Side-chain changes in a minibinder against a peptidase C39 domain-containing protein

The starting design was a helical minibinder of 73 residues, modelled with its second and third helices against a peptidase C39 domain-containing protein from Candidatus Vogelbacteria. None of the binders here was made or assayed, and all structures and binding effects are predictions.

Target sequence: MSKLGLTPYSQYLDLFKPGYKKTGCGITCLGMFLGKKISNLDELYELGLEQNAYQPEVGWRHKGLAELASSFGLTGSYNLDLAEEDMELALVKLKTELAKGPVVVSVFAKYKPGNTEGHLAVLLNLDDQEAVLLDPATRDRAKIELKMSAQKFIKAWKKRLVVFRD

Starting binder: SSSSSDPNLIAALRLLDAANIARKDPSMPVEEREKKLVKILREVKAHMKNMDGASKEERKAARKRKRQVIMLQ

Here is the predicted structure of the unmutated complex.
């Protein structure tokens, strides 16, 4: 176990089946919260497929991930779509959930606003200056913990989040 | 500045002070604080749209204060 009780997994280092790595950001984020409740991430990925939490045209459905988390006993899990809210109001709600623990956030891939590809990462902290994340999209375990300016994070955030919680 | 202050600026700053008090209140449940902050920030937005008499510096300070209320613990 690492910071805040999460296991810092990498989708490239901790998923082994071909094809799972490239599409593995959402399931790897869930795995970070489950830790020792799972034997390995490949099995978690397969359970997600069996429960229809992954859809080729969308990727990992946020509600599907929350339902999968609930099946492991995290029954307070849910998704929140704030895309139609003003960013300032969305941030109040994000900070409210973050005060209760880490949350998964939907961002533009590579944190580039306007990217057609999305990405999921775990948000550990956000203050006026800095965001701290666990990002599963790295081949280097030392880089799973990722820091960036708060401004860069806010511009990259798609105003969607997934909560994995008891 | 202090010599001539826009009434919407004054109202926005008073609302932000109230939001900051609520943010710091250890006895307030987290969900109650969220509802109060959302309500206050909507009212702040309305006032800040109408600060035609406020200086650039006053507008910048108000935006910074609003961000602090949202982002600081």

The binder's second helix followed a target helix, with R42 against L89, L37 against V92, and V30 and E34 against T96. Salt bridges joined binder E31 to target K100 and binder K45 to target D86. On the third helix, K66 paired with the target's E88 and R67 with its D128, I70 rested on E88, L91 and V92, and M71 reached L126 through D128. Throughout, positions up to 73 are the binder's, and higher numbers are the target's.

The first step, V30I with V38L, was predicted to improve binding. I30 touched T96 as valine had, while L38 settled onto L89 and V92, which V38 had only grazed. Leucine's longer reach toward these nonpolar residues may explain the gain, although neither mutation was tried alone. Both entered the running best.

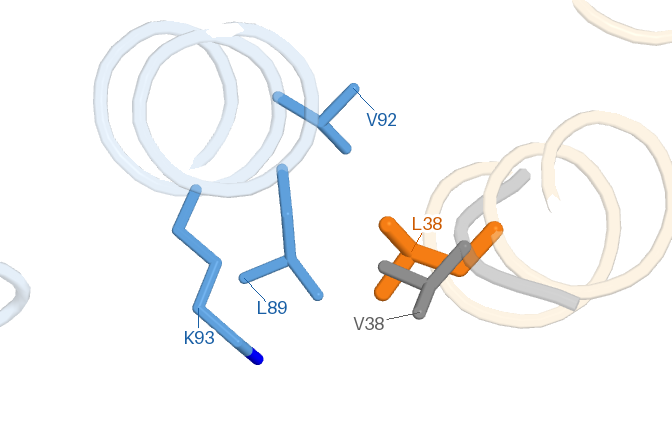
V38L is shown by target L89, V92 and K93, with the old side chain gray, the new one orange and target residues blue. Each close-up shows one of several predicted models, with close polar atoms joined by dashes; the discussion ignores those that don't recur across predictions.

In step 2, K66L came out ahead in the prediction and was kept. Leucine still lay against E88 but could not form lysine's salt bridge. K45 now paired with E88, and L38 gained contact with K93, so rearrangement nearby may have more than repaid the loss.

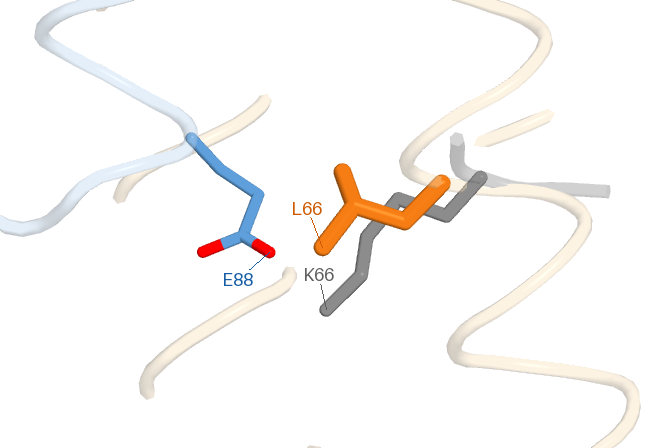
K66L is shown beside target E88.

Step 3 combined E34I with L66F and was predicted to bind far more weakly. No reliable pose emerged, and the pair was dropped. Isoleucine could not supply E34's hydrogen bond to T96, and phenylalanine added bulk near E88, but their effects could not be separated.

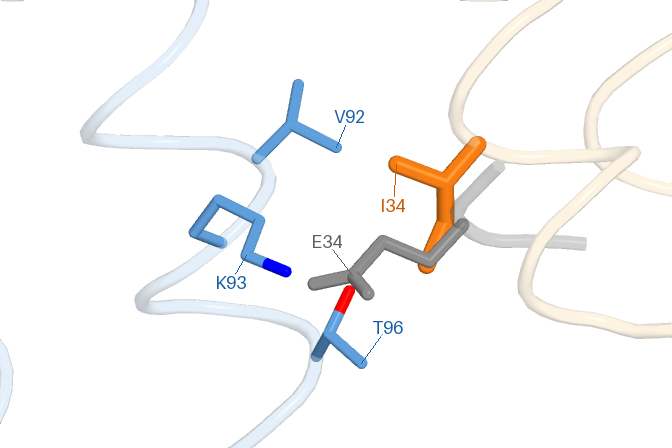
E34I is shown with target V92, K93 and T96.

Step 4, I70S, scored far below the running best and was rejected. Isoleucine had covered E88, L91 and V92, whereas the serine variant could not be placed with confidence. A small polar side chain probably left this largely nonpolar patch poorly covered.

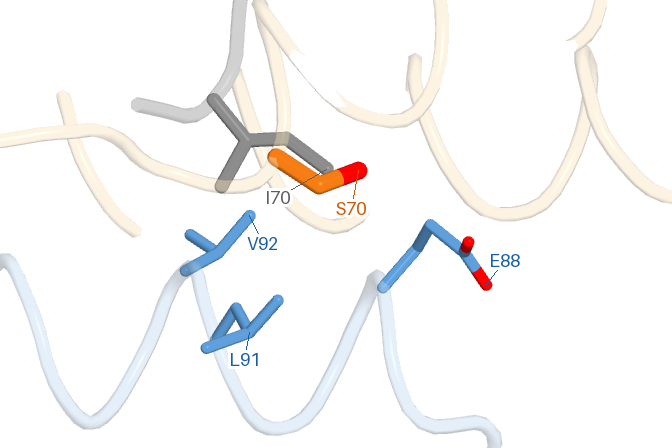
I70S, laid onto the earlier pose, is shown with target E88, L91 and V92.

K45Y and R67K, in step 5, were predicted to impair binding severely and were discarded. K45 had formed salt bridges with D86 and E88, while R67 had by then paired with E88 and touched L91 and I154. Tyrosine removed a charge facing an acidic patch, a plausible cost, but the docking was too uncertain to show what either new residue did.

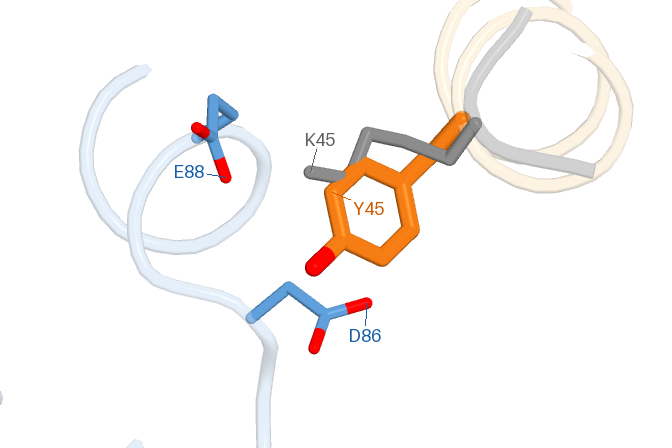
K45Y is shown with target D86 and E88.

In step 6, L41V fell far behind in the prediction and was set aside. L41 had only brushed L89 and V92, yet the valine variant had no dependable pose. Such light contacts did not explain so large a loss.

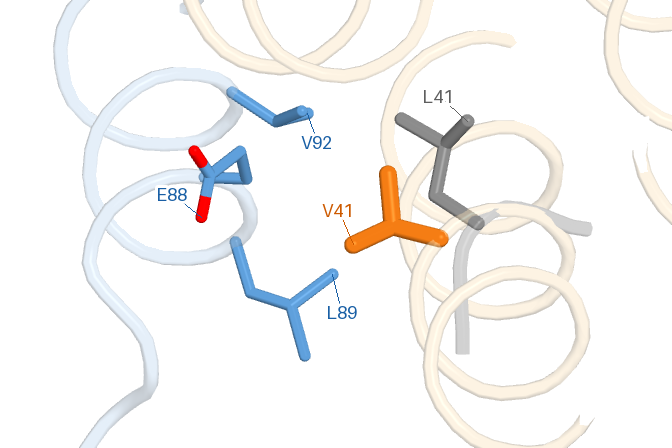
L41V, laid onto the earlier pose, is shown with target E88, L89 and V92.

Step 7 paired E31I with L38A and scored far below the running best, which stayed unchanged. The model found no convincing placement. Isoleucine could not keep E31's salt bridge with K100, and alanine was presumably too short to replace L38 across L89, V92 and K93.

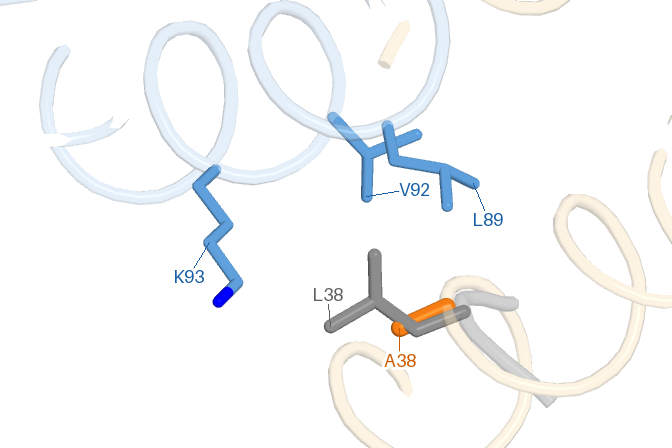
L38A, laid onto the earlier pose, is shown with target L89, V92 and K93.

With L38K and L66A, step 8 was predicted to bind much more weakly and was not kept. The pose was again uncertain. Lysine would bring a charge to L89 and V92, beside the positive K93, while alanine offered less surface to E88. Either could have contributed.

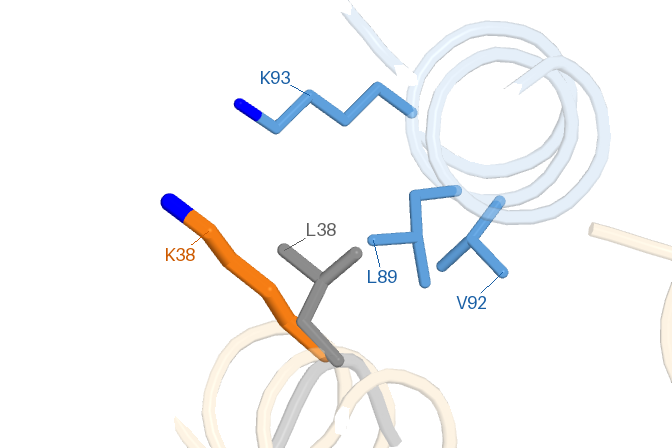
L38K, laid onto the earlier pose, is shown with target L89, V92 and K93.

Step 9, I30Q with Q73K, came out far behind in the prediction and was dropped. Q30 gained a hydrogen bond to the T96 backbone but lost isoleucine's contact with K100, and the neighboring E31 lost its salt bridge. At the binder's tip, Q73 had touched K95 and hydrogen-bonded to T96 and the V92 backbone. K73 held no stable contact, perhaps because K95 repelled it.

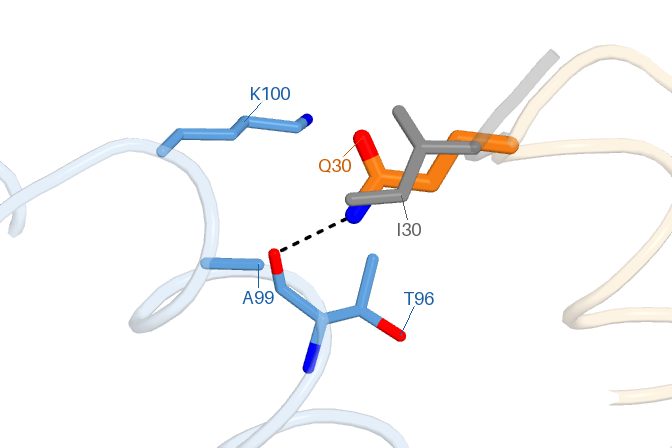
I30Q is shown with target T96, A99 and K100.

In step 10, E34T and M71H were predicted to impair binding greatly, and neither was retained. T34 preserved the hydrogen bond to T96. H71 added one to the D127 backbone but lost methionine's contacts with L91 and I154, and R67 also left those residues and E88. Reduced nonpolar packing may have outweighed the new bond.

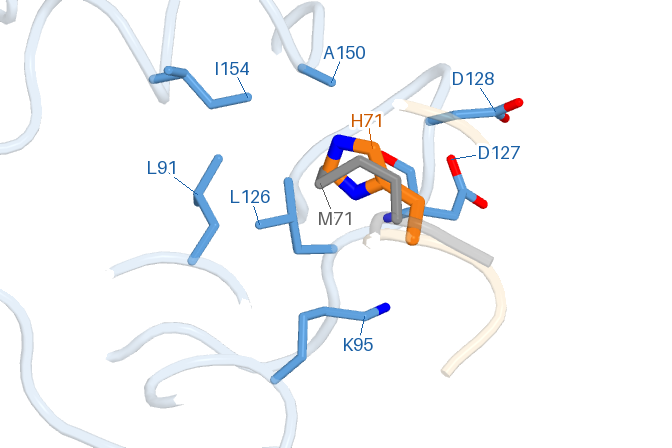
M71H is shown with target L91, K95, L126, D127, D128 and I154.

Step 11 introduced R67F and Q73L, and the design was predicted to bind more tightly. F67 gave up arginine's salt bridge with E88 and contact with L91, lying instead against D128 and I154. L73 still touched K95 but lacked glutamine's hydrogen bonds. An aromatic ring may suit the nonpolar I154, though the gain belonged to the pair, and both were carried forward.

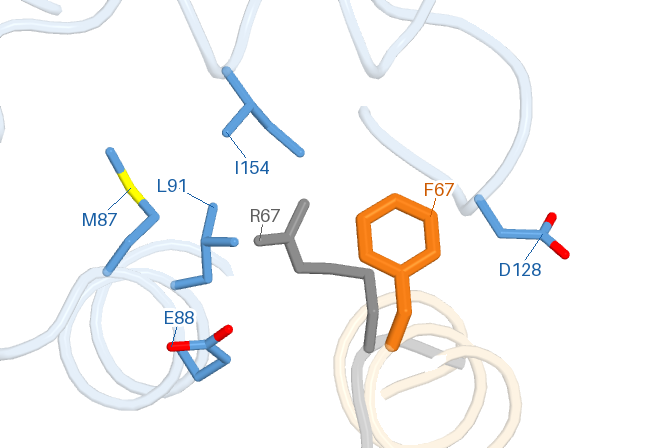
R67F is shown with target E88, L91, D128 and I154.

E31D, in step 12, scored above the running best and replaced it. The shorter aspartate kept the salt bridge with K100 while losing glutamate's packing against it. Having less flexibility to surrender on pairing may have helped, but the contacts alone did not explain the gain.

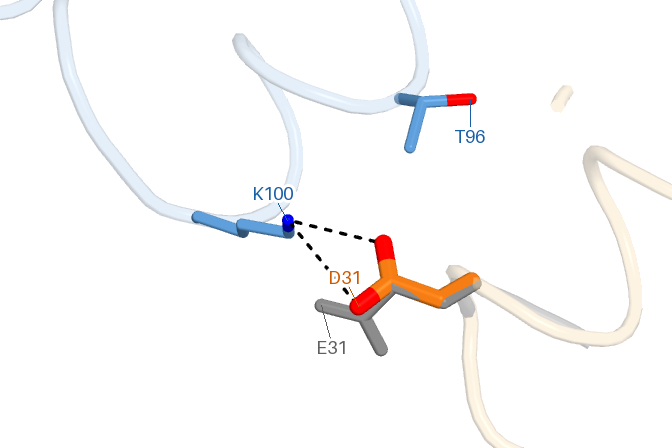
E31D is shown with target T96 and K100.

Step 13, L37K with I70V, was predicted to bind far more weakly and was rejected. K37 lay against V92, which leucine had scarcely reached, and V70 kept isoleucine's partners. However, the binder shifted, and I30 lost T96, A99 and K100. A charge against V92 or a smaller residue at 70 might have upset the fit.

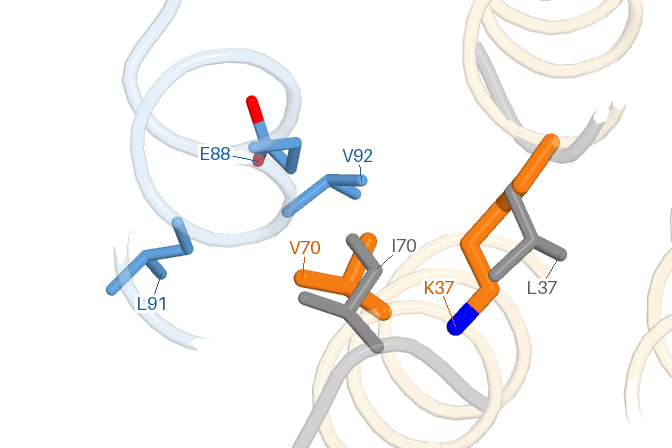
I70V and L37K are shown with target E88, L91 and V92.

In step 14, L41V and L73Q came out ahead in the prediction, and both were adopted. V41 sat against L89 more fully than leucine had, and the restored Q73 regained its hydrogen bond to the V92 backbone. E34 recovered its bond to T96 and L72 reached D128, while L66 left E88. Since L41V alone had fared badly in step 6, its effect apparently depended on the rest of the sequence.

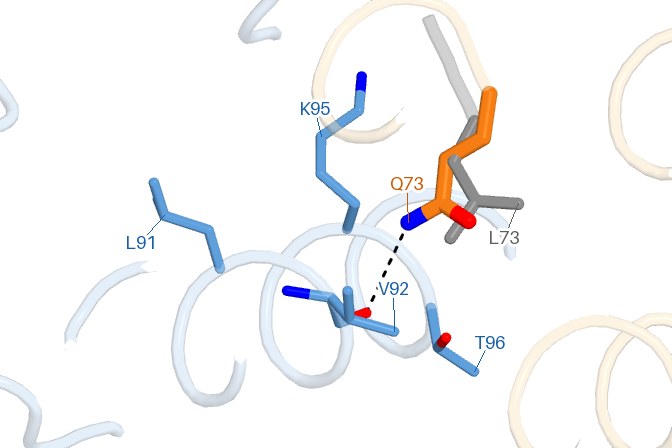
L73Q is shown with target L91, V92, K95 and T96.

Step 15, I70E with L72R, scored far below the running best and was discarded. It yielded no trustworthy pose. Arginine might have complemented D128, which L72 had touched, but glutamate would put a negative charge beside E88 and against L91 and V92, probably a poor match.

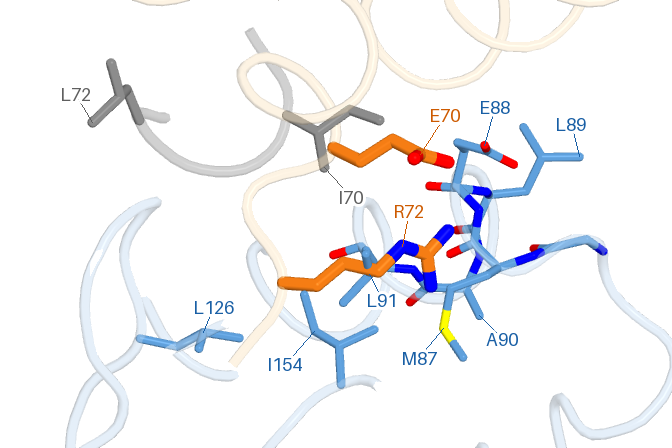
L72R and I70E, laid onto the earlier pose, are shown with target residues including E88, L91 and L126.

I10R and I70S, in step 16, were predicted to impair binding sharply and were not kept. Position 10 made no lasting target contact with either side chain. S70 hydrogen-bonded to the E88 backbone but lost L91 and V92, suggesting that a polar bond could not replace isoleucine's packing.

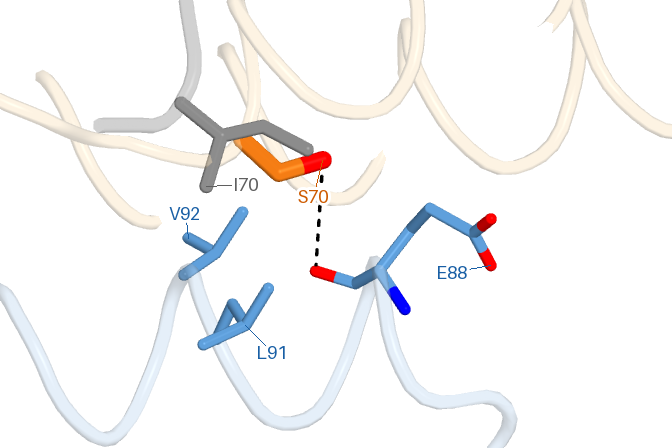
I70S is shown with target E88, L91 and V92.

Step 17, R65N with I70S, came out far behind in the prediction and was dropped. R65 had no persistent target contact, and the variant had no reliable pose. Serine at 70 was the likelier cause, given its effect alone in step 4.

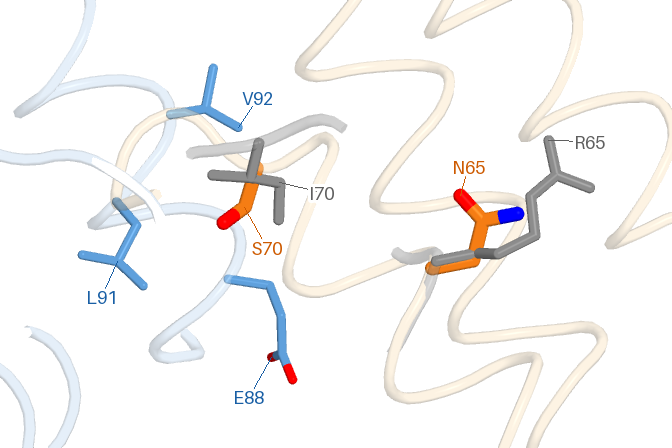
I70S and R65N, laid onto the earlier pose, are shown with target E88, L91 and V92.

The overall best was the design from step 14, carrying V30I, E31D, V38L, L41V, K66L and R67F. It was predicted to bind far more tightly than the start, with a confidently modelled interface.

Final binder: SSSSSDPNLIAALRLLDAANIARKDPSMPIDEREKKLLKIVREVKAHMKNMDGASKEERKAARKRLFQVIMLQ

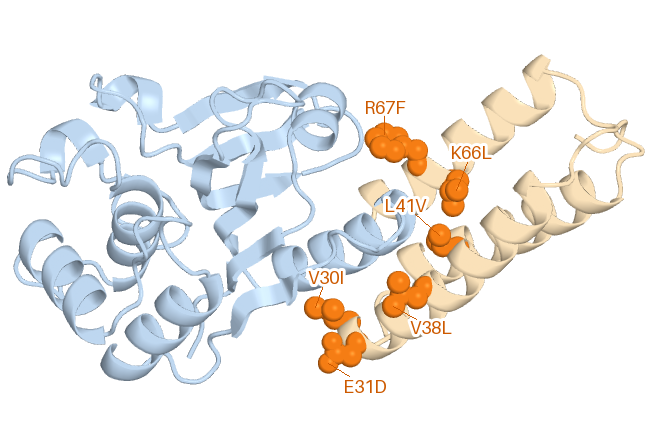
The whole final complex is shown with the target pale blue, the binder pale orange and side chains that differ from the start as orange spheres.

For this target, the predictions favored nonpolar coverage of L89, L91, V92 and I154. Isoleucine at binder position 70 had the clearest support, since every design that replaced it fell far behind. Leucine at 38, methionine at 71 and phenylalanine at 67 completed that coverage, with isoleucine at 30 against A99 and K100, although their evidence came from paired mutations. Leucine was preferred to lysine at 66, while valine at 41 depended on context.

Around this center, the favored design placed a short acid at 31 facing K100, lysine at 45 facing D86 and E88, and hydrogen-bonding side chains at 34 and 73 for T96 and the V92 backbone. The predictions argued against small or charged residues at 38 and 70, against removing the charges at 31 and 45, and against trading nonpolar packing for an extra hydrogen bond.